Researcher: A phenylalanine on one of its strands marks the site on our target, the acyl-coenzyme A thioesterase THEM4 from Bacteroidota. The starting design is a 66-residue helical minibinder.

Target: MKERRKIRNPFRADEYMCFGCSPGNNIGLKLTFEEDDEKLYATWQPDPLFQGYLNVLHGGIIATLLDEAGAWCVYVKAGTAGVTSSLTVKYLKPVHISKGKVSVEAWIVKRSEKNVLISAALYDGEGRLCAEAVLDYFVYPEKIARGRYYYPGREAFRYRSVPPEPQNGQ

Starting binder: GMSPRDERLAVGLERILRYAAGRGPARPFVKQVERLLAALRSGTATDEDRADSASIVDHMEAFELR

Modeller: That is Phe138. The target residues we will discuss run from Val83 to Tyr150; lower numbers belong to the binder. Every structure and binding effect here is computed, not measured.

Researcher: The binder's Asp52, in helix 3, rests against the target's Lys143 and forms a salt bridge with it. Is D52E likely to harm binding?

Modeller: Yes, it is predicted to be harmful, so the starting design remains the current lead. The variant has no reliable pose. Glutamate keeps the charge, so its extra length may be the problem.

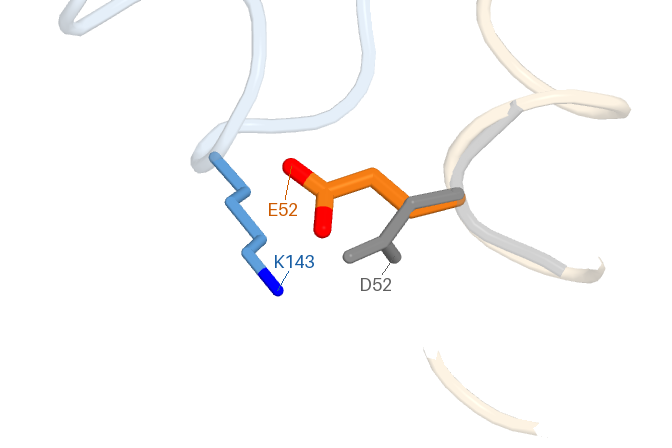
D52E overlaid on the earlier pose near Lys143, with the old side chain gray, the new one orange and target residues blue. Each close-up shows one of several predicted models, with close polar atoms joined by dashes; the text goes by what most predictions agree on, which may be fewer bonds.

Researcher: Also in helix 3, His59 touches the target's Lys114, Phe138, Tyr140 and Pro141, while Phe63 touches Val83 and Phe138. Does H59W/F63W hold on as well?

Modeller: Even better, in the prediction, and it becomes the current lead. Trp59 keeps those neighbours, adds Glu113 and hydrogen-bonds to the Val139 backbone. Trp63 extends to Ser85, although the binder's Pro28 loses contact with Gly147. The larger rings probably cover the strands more fully, but their contributions cannot be separated.

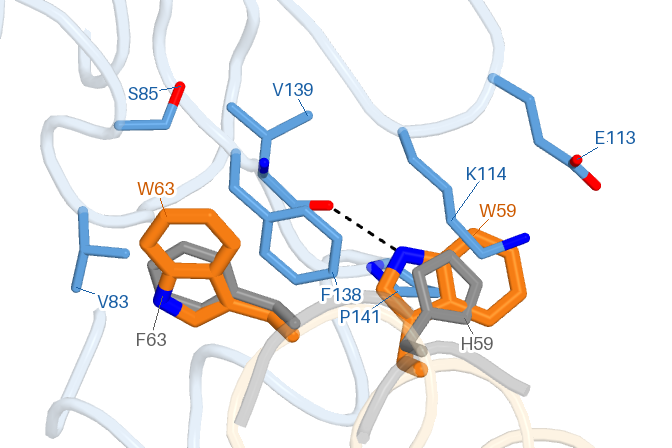
H59W/F63W among target residues Val83, Ser85, Glu113, Lys114, Phe138, Val139 and Pro141.

Researcher: Asp58 pairs with the target's Lys114. How does D58E affect recognition?

Modeller: Predicted recognition is essentially the same, and Asp58 stays. Glu58 keeps the salt bridge and lies against Lys114, but is near the negatively charged Glu113. Those effects may cancel.

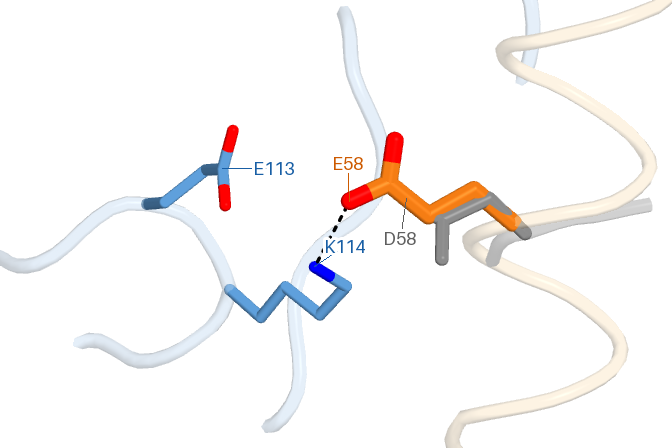
D58E beside the target's Glu113 and Lys114.

Researcher: Trp63 covers Val83, Ser85 and Phe138. The binder's Glu64 hydrogen-bonds to Tyr140 and forms a salt bridge with Arg148. Does W63L/E64V outperform the current lead?

Modeller: No, it is predicted to do far worse and is dropped. No dependable pose emerges. Leucine offers less surface and valine cannot make the polar bonds, so either could be responsible.

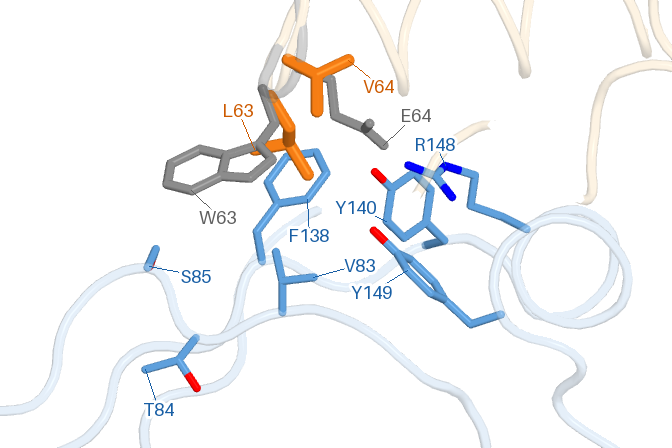
W63L/E64V overlaid on the earlier pose near the target's Val83, Phe138, Tyr140 and Arg148.

Researcher: Take E64D alone, replacing that partner of Tyr140 and Arg148. Is binding increased, decreased or unchanged?

Modeller: Predicted binding increases, and this is now the current lead. Asp64 keeps both the hydrogen bond and the salt bridge. The contacts do not explain the gain, though a shorter side chain may give up less freedom on binding.

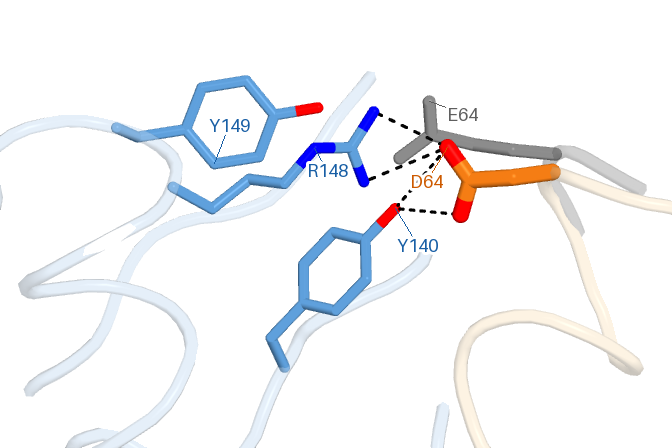
E64D with the target's Tyr140, Arg148 and Tyr149.

Researcher: In the loop before helix 2, Pro25 grazes the target's Arg148, and Ala26 sits against Arg148 and Tyr150. Is P25A/A26K likely to hurt?

Modeller: Yes, predicted binding falls, so neither is kept. Neither new residue holds a contact with the target. A long, positive lysine may be unwelcome beside Arg148, though losing proline could also alter the loop.

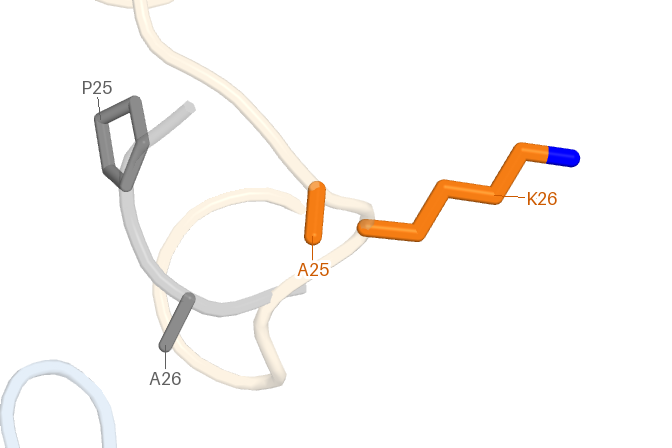
P25A/A26K, with the old binder overlaid on the new pose and no target residue close enough to draw.

Researcher: Arg23 in helix 1 has no lasting target contact, and Ser55 in helix 3 only brushes Pro141 and Ile144. Does R23Q/S55M keep its hold?

Modeller: It is modelled to hold better and becomes the current lead. Gln23 stays off the target, while Met55 settles against Pro141, Lys143 and Ile144. Methionine plausibly fills a nonpolar space that serine hardly reaches, but R23Q may contribute by removing positive charge.

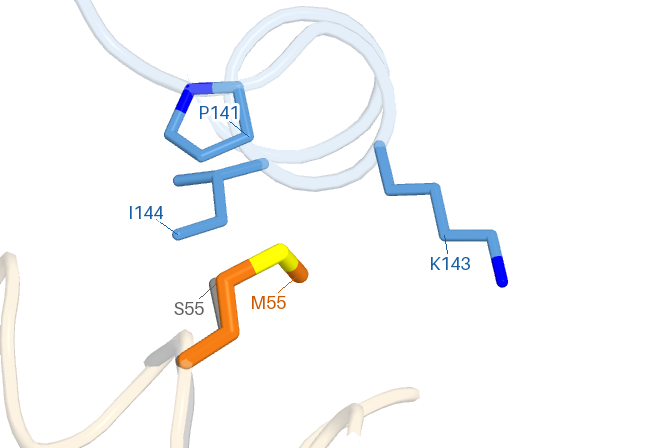
S55M against the target's Pro141, Lys143 and Ile144.

Researcher: The binder's Met60 now leans on Arg148, and Trp63 on Val83, Ser85 and Phe138. What does M60R/W63S do to recognition?

Modeller: It suffers greatly in the prediction, and the pair is discarded. The pose is uncertain. Arginine would bring like charge toward Arg148 and serine removes the aromatic surface; both could matter.

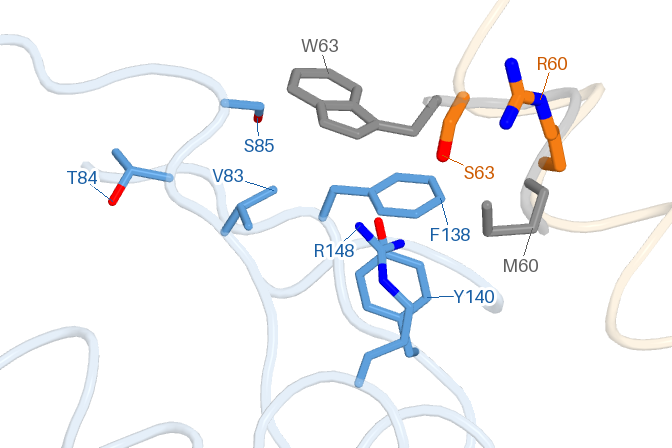
M60R/W63S overlaid on the earlier pose near the target's Val83, Ser85, Phe138 and Arg148.

Researcher: Asp52 pairs with Lys143, and Ala62 in helix 3 touches Lys114 and Phe138. Is it correct that D52Y/A62G beats the current lead?

Modeller: No, it is predicted to fall far short and is not kept. Tyr52 touches Lys143 without a salt bridge, and Gly62 loses its contacts. The binder's Glu48 and Met55 also disengage from Lys143. Lost charge pairing and a helix loosened by glycine are both plausible causes.

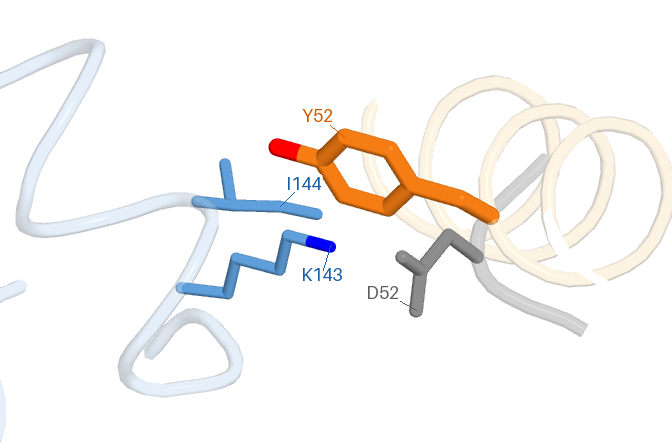
D52Y beside the target's Lys143 and Ile144.

Researcher: With Trp63 on Val83, Ser85 and Phe138, and Asp64 bonded to Tyr140 and Arg148, how would you classify W63M/D64N?

Modeller: As a large predicted decrease, so the current lead stands. There is no trustworthy pose to inspect. Methionine lacks the broad ring and asparagine lacks the charge, and again the blame cannot be divided.

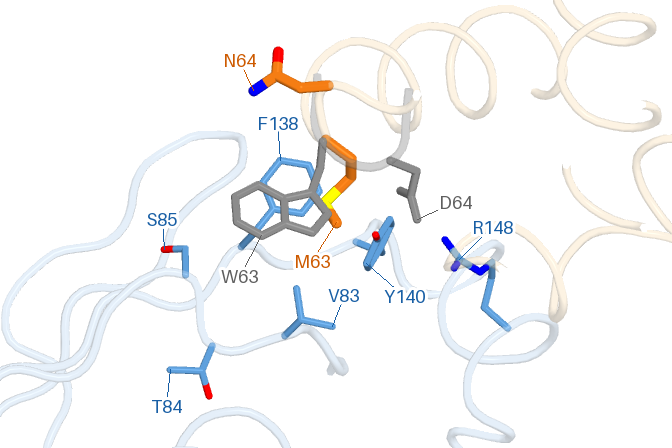
W63M/D64N overlaid on the earlier pose near the target's Val83, Phe138, Tyr140 and Arg148.

Researcher: Pro25 now makes no steady contact, and Ile56 in helix 3 touches the target's Ile144. Is P25A/I56Y likely to be harmful?

Modeller: No, it is predicted to help, and both are carried forward. Tyr56 still lies on Ile144 and Ala25 stays clear, but Ala26 regains contacts with Arg148 and Tyr150 that had lapsed. The loop may seat better, or the ring may cover Ile144 better.

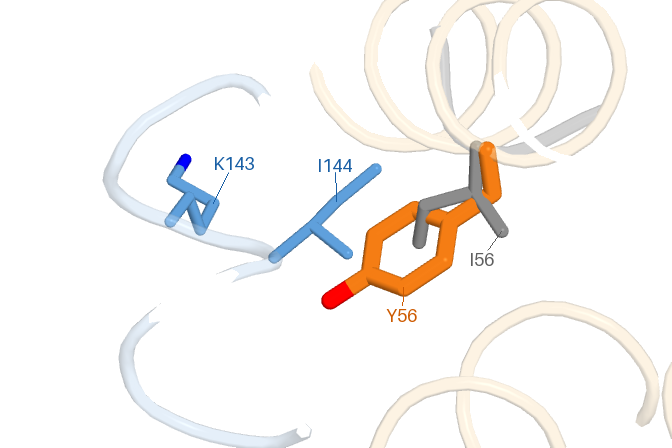
I56Y near the target's Lys143 and Ile144.

Researcher: With Ala26 against Arg148 and Tyr150, does A26K by itself hold on as well?

Modeller: Less well, by prediction, so alanine stays. Lys26 makes no lasting contact, and the binder's Phe29 leaves Ile144. The binder's Tyr19 and Arg27 gain hydrogen bonds to Arg148, the latter to its backbone, apparently without compensating. This suggests that lysine's size or charge fits poorly here.

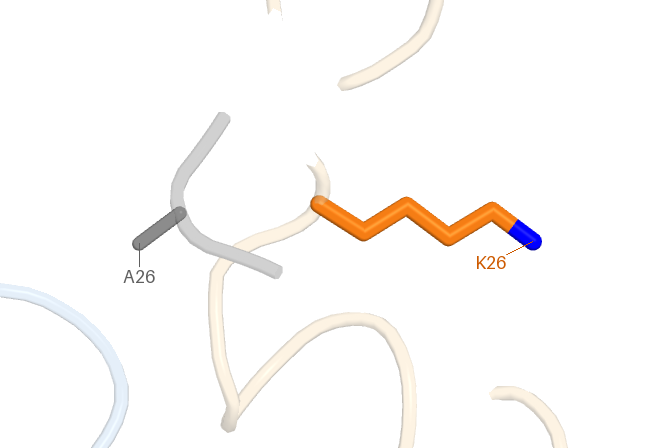
A26K, with the old binder overlaid on the new pose and no target residue in drawing range.

Researcher: G1S/A26K changes that same alanine and the terminal Gly1, which is off the interface. How does recognition respond?

Modeller: It is predicted to suffer, and the variant is dropped. Neither new residue engages the target, and Tyr19, Arg27 and Phe29 behave as with A26K alone. Ser1 seems to add little.

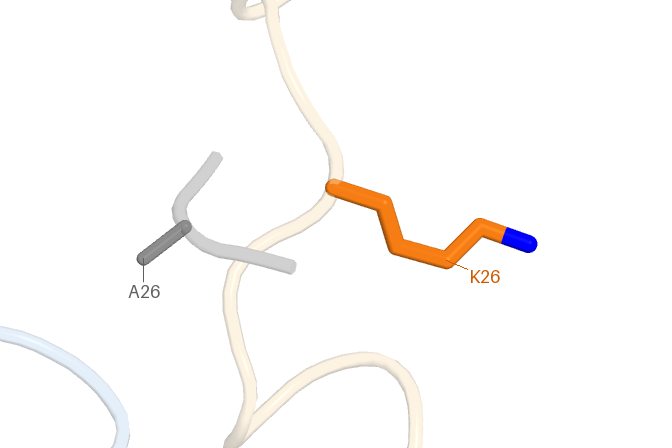
A26K from G1S/A26K, with the old binder overlaid on the new pose and no target residue nearby.

Researcher: Leu17 in helix 1 has no regular target contact, unlike Ala26 on Arg148 and Tyr150. Does L17A/A26K outperform the current lead?

Modeller: No, it underperforms in the prediction and is set aside. Both new residues are off the target, and the lysine is probably enough to explain the loss.

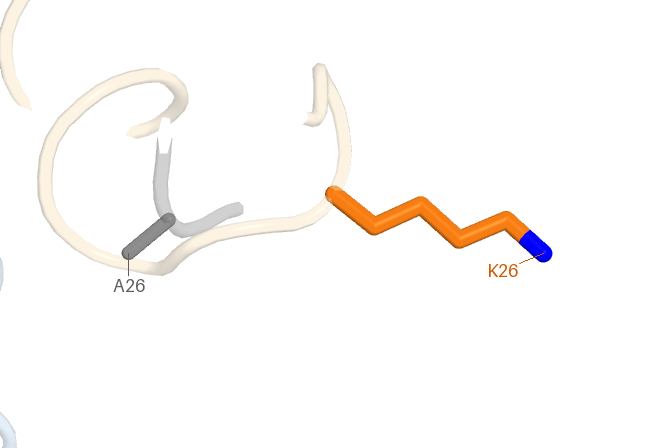
A26K from L17A/A26K, with the old binder overlaid on the new pose and no target residue nearby.

Researcher: Ala20, also in helix 1, makes no steady contact. Does A20L increase binding, decrease it or leave it unchanged?

Modeller: Predicted binding decreases sharply, so Ala20 stays. No convincing pose is found, and the contacts offer no explanation.

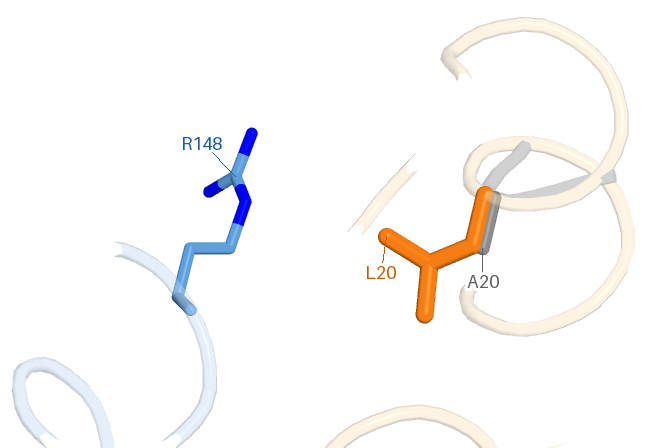
A20L overlaid on the earlier pose near the target's Arg148.

Researcher: A26K/Q32D replaces the alanine touching Arg148 and Tyr150, plus Gln32 in helix 2, which is off the interface. Is that likely to harm binding?

Modeller: Yes, severely, by prediction, and it is rejected. Neither new residue contacts the target. The pose shifts, separating Phe29 from Ile144 and breaking Glu48's salt bridge with Lys143. The loss exceeds that of A26K alone, so aspartate may add trouble by unsettling helix 2.

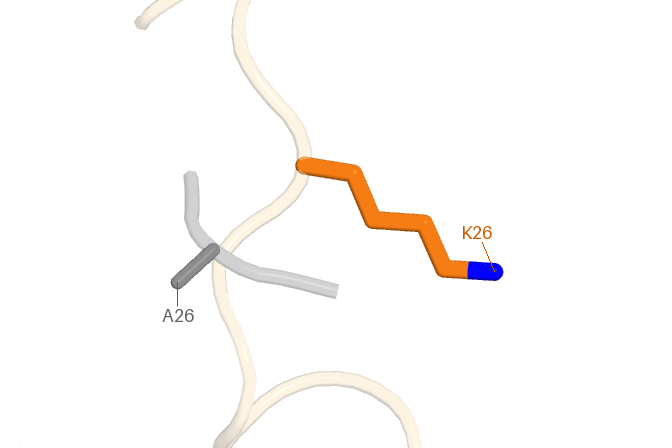
A26K from A26K/Q32D, with the old binder overlaid on the new pose and no target residue nearby.

Researcher: A20L/A26K changes the noncontacting Ala20 together with Ala26 on Arg148 and Tyr150. Does it keep its hold?

Modeller: It is predicted to hold less well and is not kept. Leu20 just reaches Arg148, Lys26 is disengaged, and Met55 loses Ile144. The contacts do not explain why the loss is milder than with A20L alone.

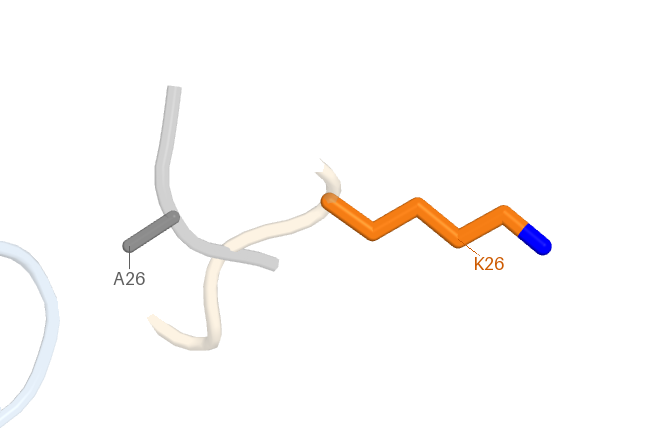
A26K from A20L/A26K, with the old binder overlaid on the new pose and no target residue nearby.

Researcher: Neither Leu17 nor Glu34, in helix 2, keeps contact with the target. How does L17A/E34A affect recognition?

Modeller: It looks about the same in the prediction, so the current lead is retained. Both alanines remain off the interface, which probably explains the tolerance.

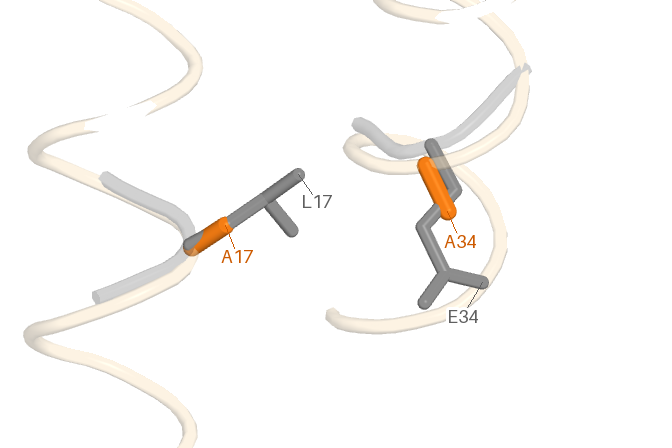
L17A/E34A, with no target residue close enough to draw.

Researcher: Pro28 in helix 2 touches the target's Gly147 and Tyr150, and Ala62 touches Lys114 and Phe138. Does P28N/A62H beat the current lead?

Modeller: No, it is predicted to do worse. His62 keeps the same neighbours, while Asn28 loses Tyr150 and only skims Gly147. Losing proline's nonpolar ring may be the cost, though histidine's bulk could contribute.

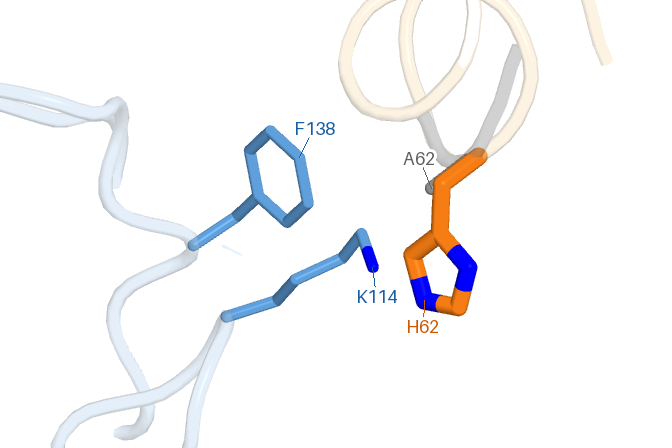
A62H beside the target's Lys114 and Phe138.

Researcher: Which design is best overall?

Modeller: The one carrying R23Q/P25A/S55M/I56Y/H59W/F63W/E64D. It has a confidently modelled interface and is predicted to bind far better than the start.

Final binder: GMSPRDERLAVGLERILRYAAGQGAARPFVKQVERLLAALRSGTATDEDRADSAMYVDWMEAWDLR

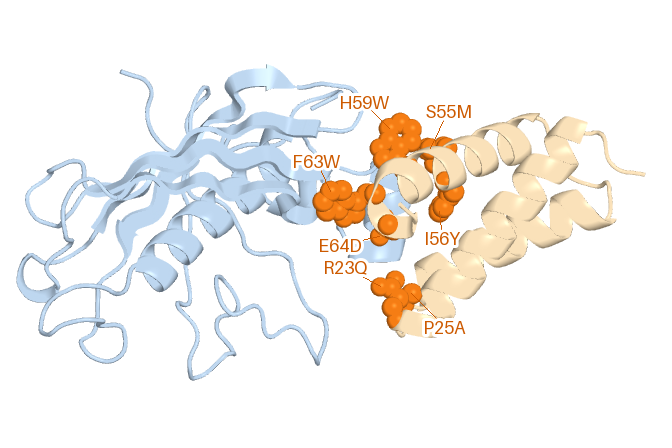
The whole final complex, with the target pale blue, the binder pale orange and side chains that differ from the start as orange spheres.

Researcher: So what does this target want from a binder?

Modeller: The predictions favor large nonpolar side chains along binder helix 3: Trp59 and Trp63 around the target's Phe138, Met55 by Pro141 and Ile144, and Tyr56 on Ile144. These arrive in paired mutations, so individual credit is uncertain.

They also favor acids facing the target's positive residues: Glu48 and Asp52 at Lys143, either acid at position 58 for Lys114, and Asp64 at Arg148 and Tyr140. Aspartate does better than glutamate at both 52 and 64. Compact Ala26 and Pro28, along with Phe29, cover the target's surface between Ile144 and Tyr150, while Ala62 rests on Lys114 and Phe138.

The predictions argue against lysine at 26 and leucine at 20. With less certainty about the individual mutations, they also disfavor shrinking Trp63, removing the charge at 52 or 64, and putting arginine at 60 or aspartate at 32.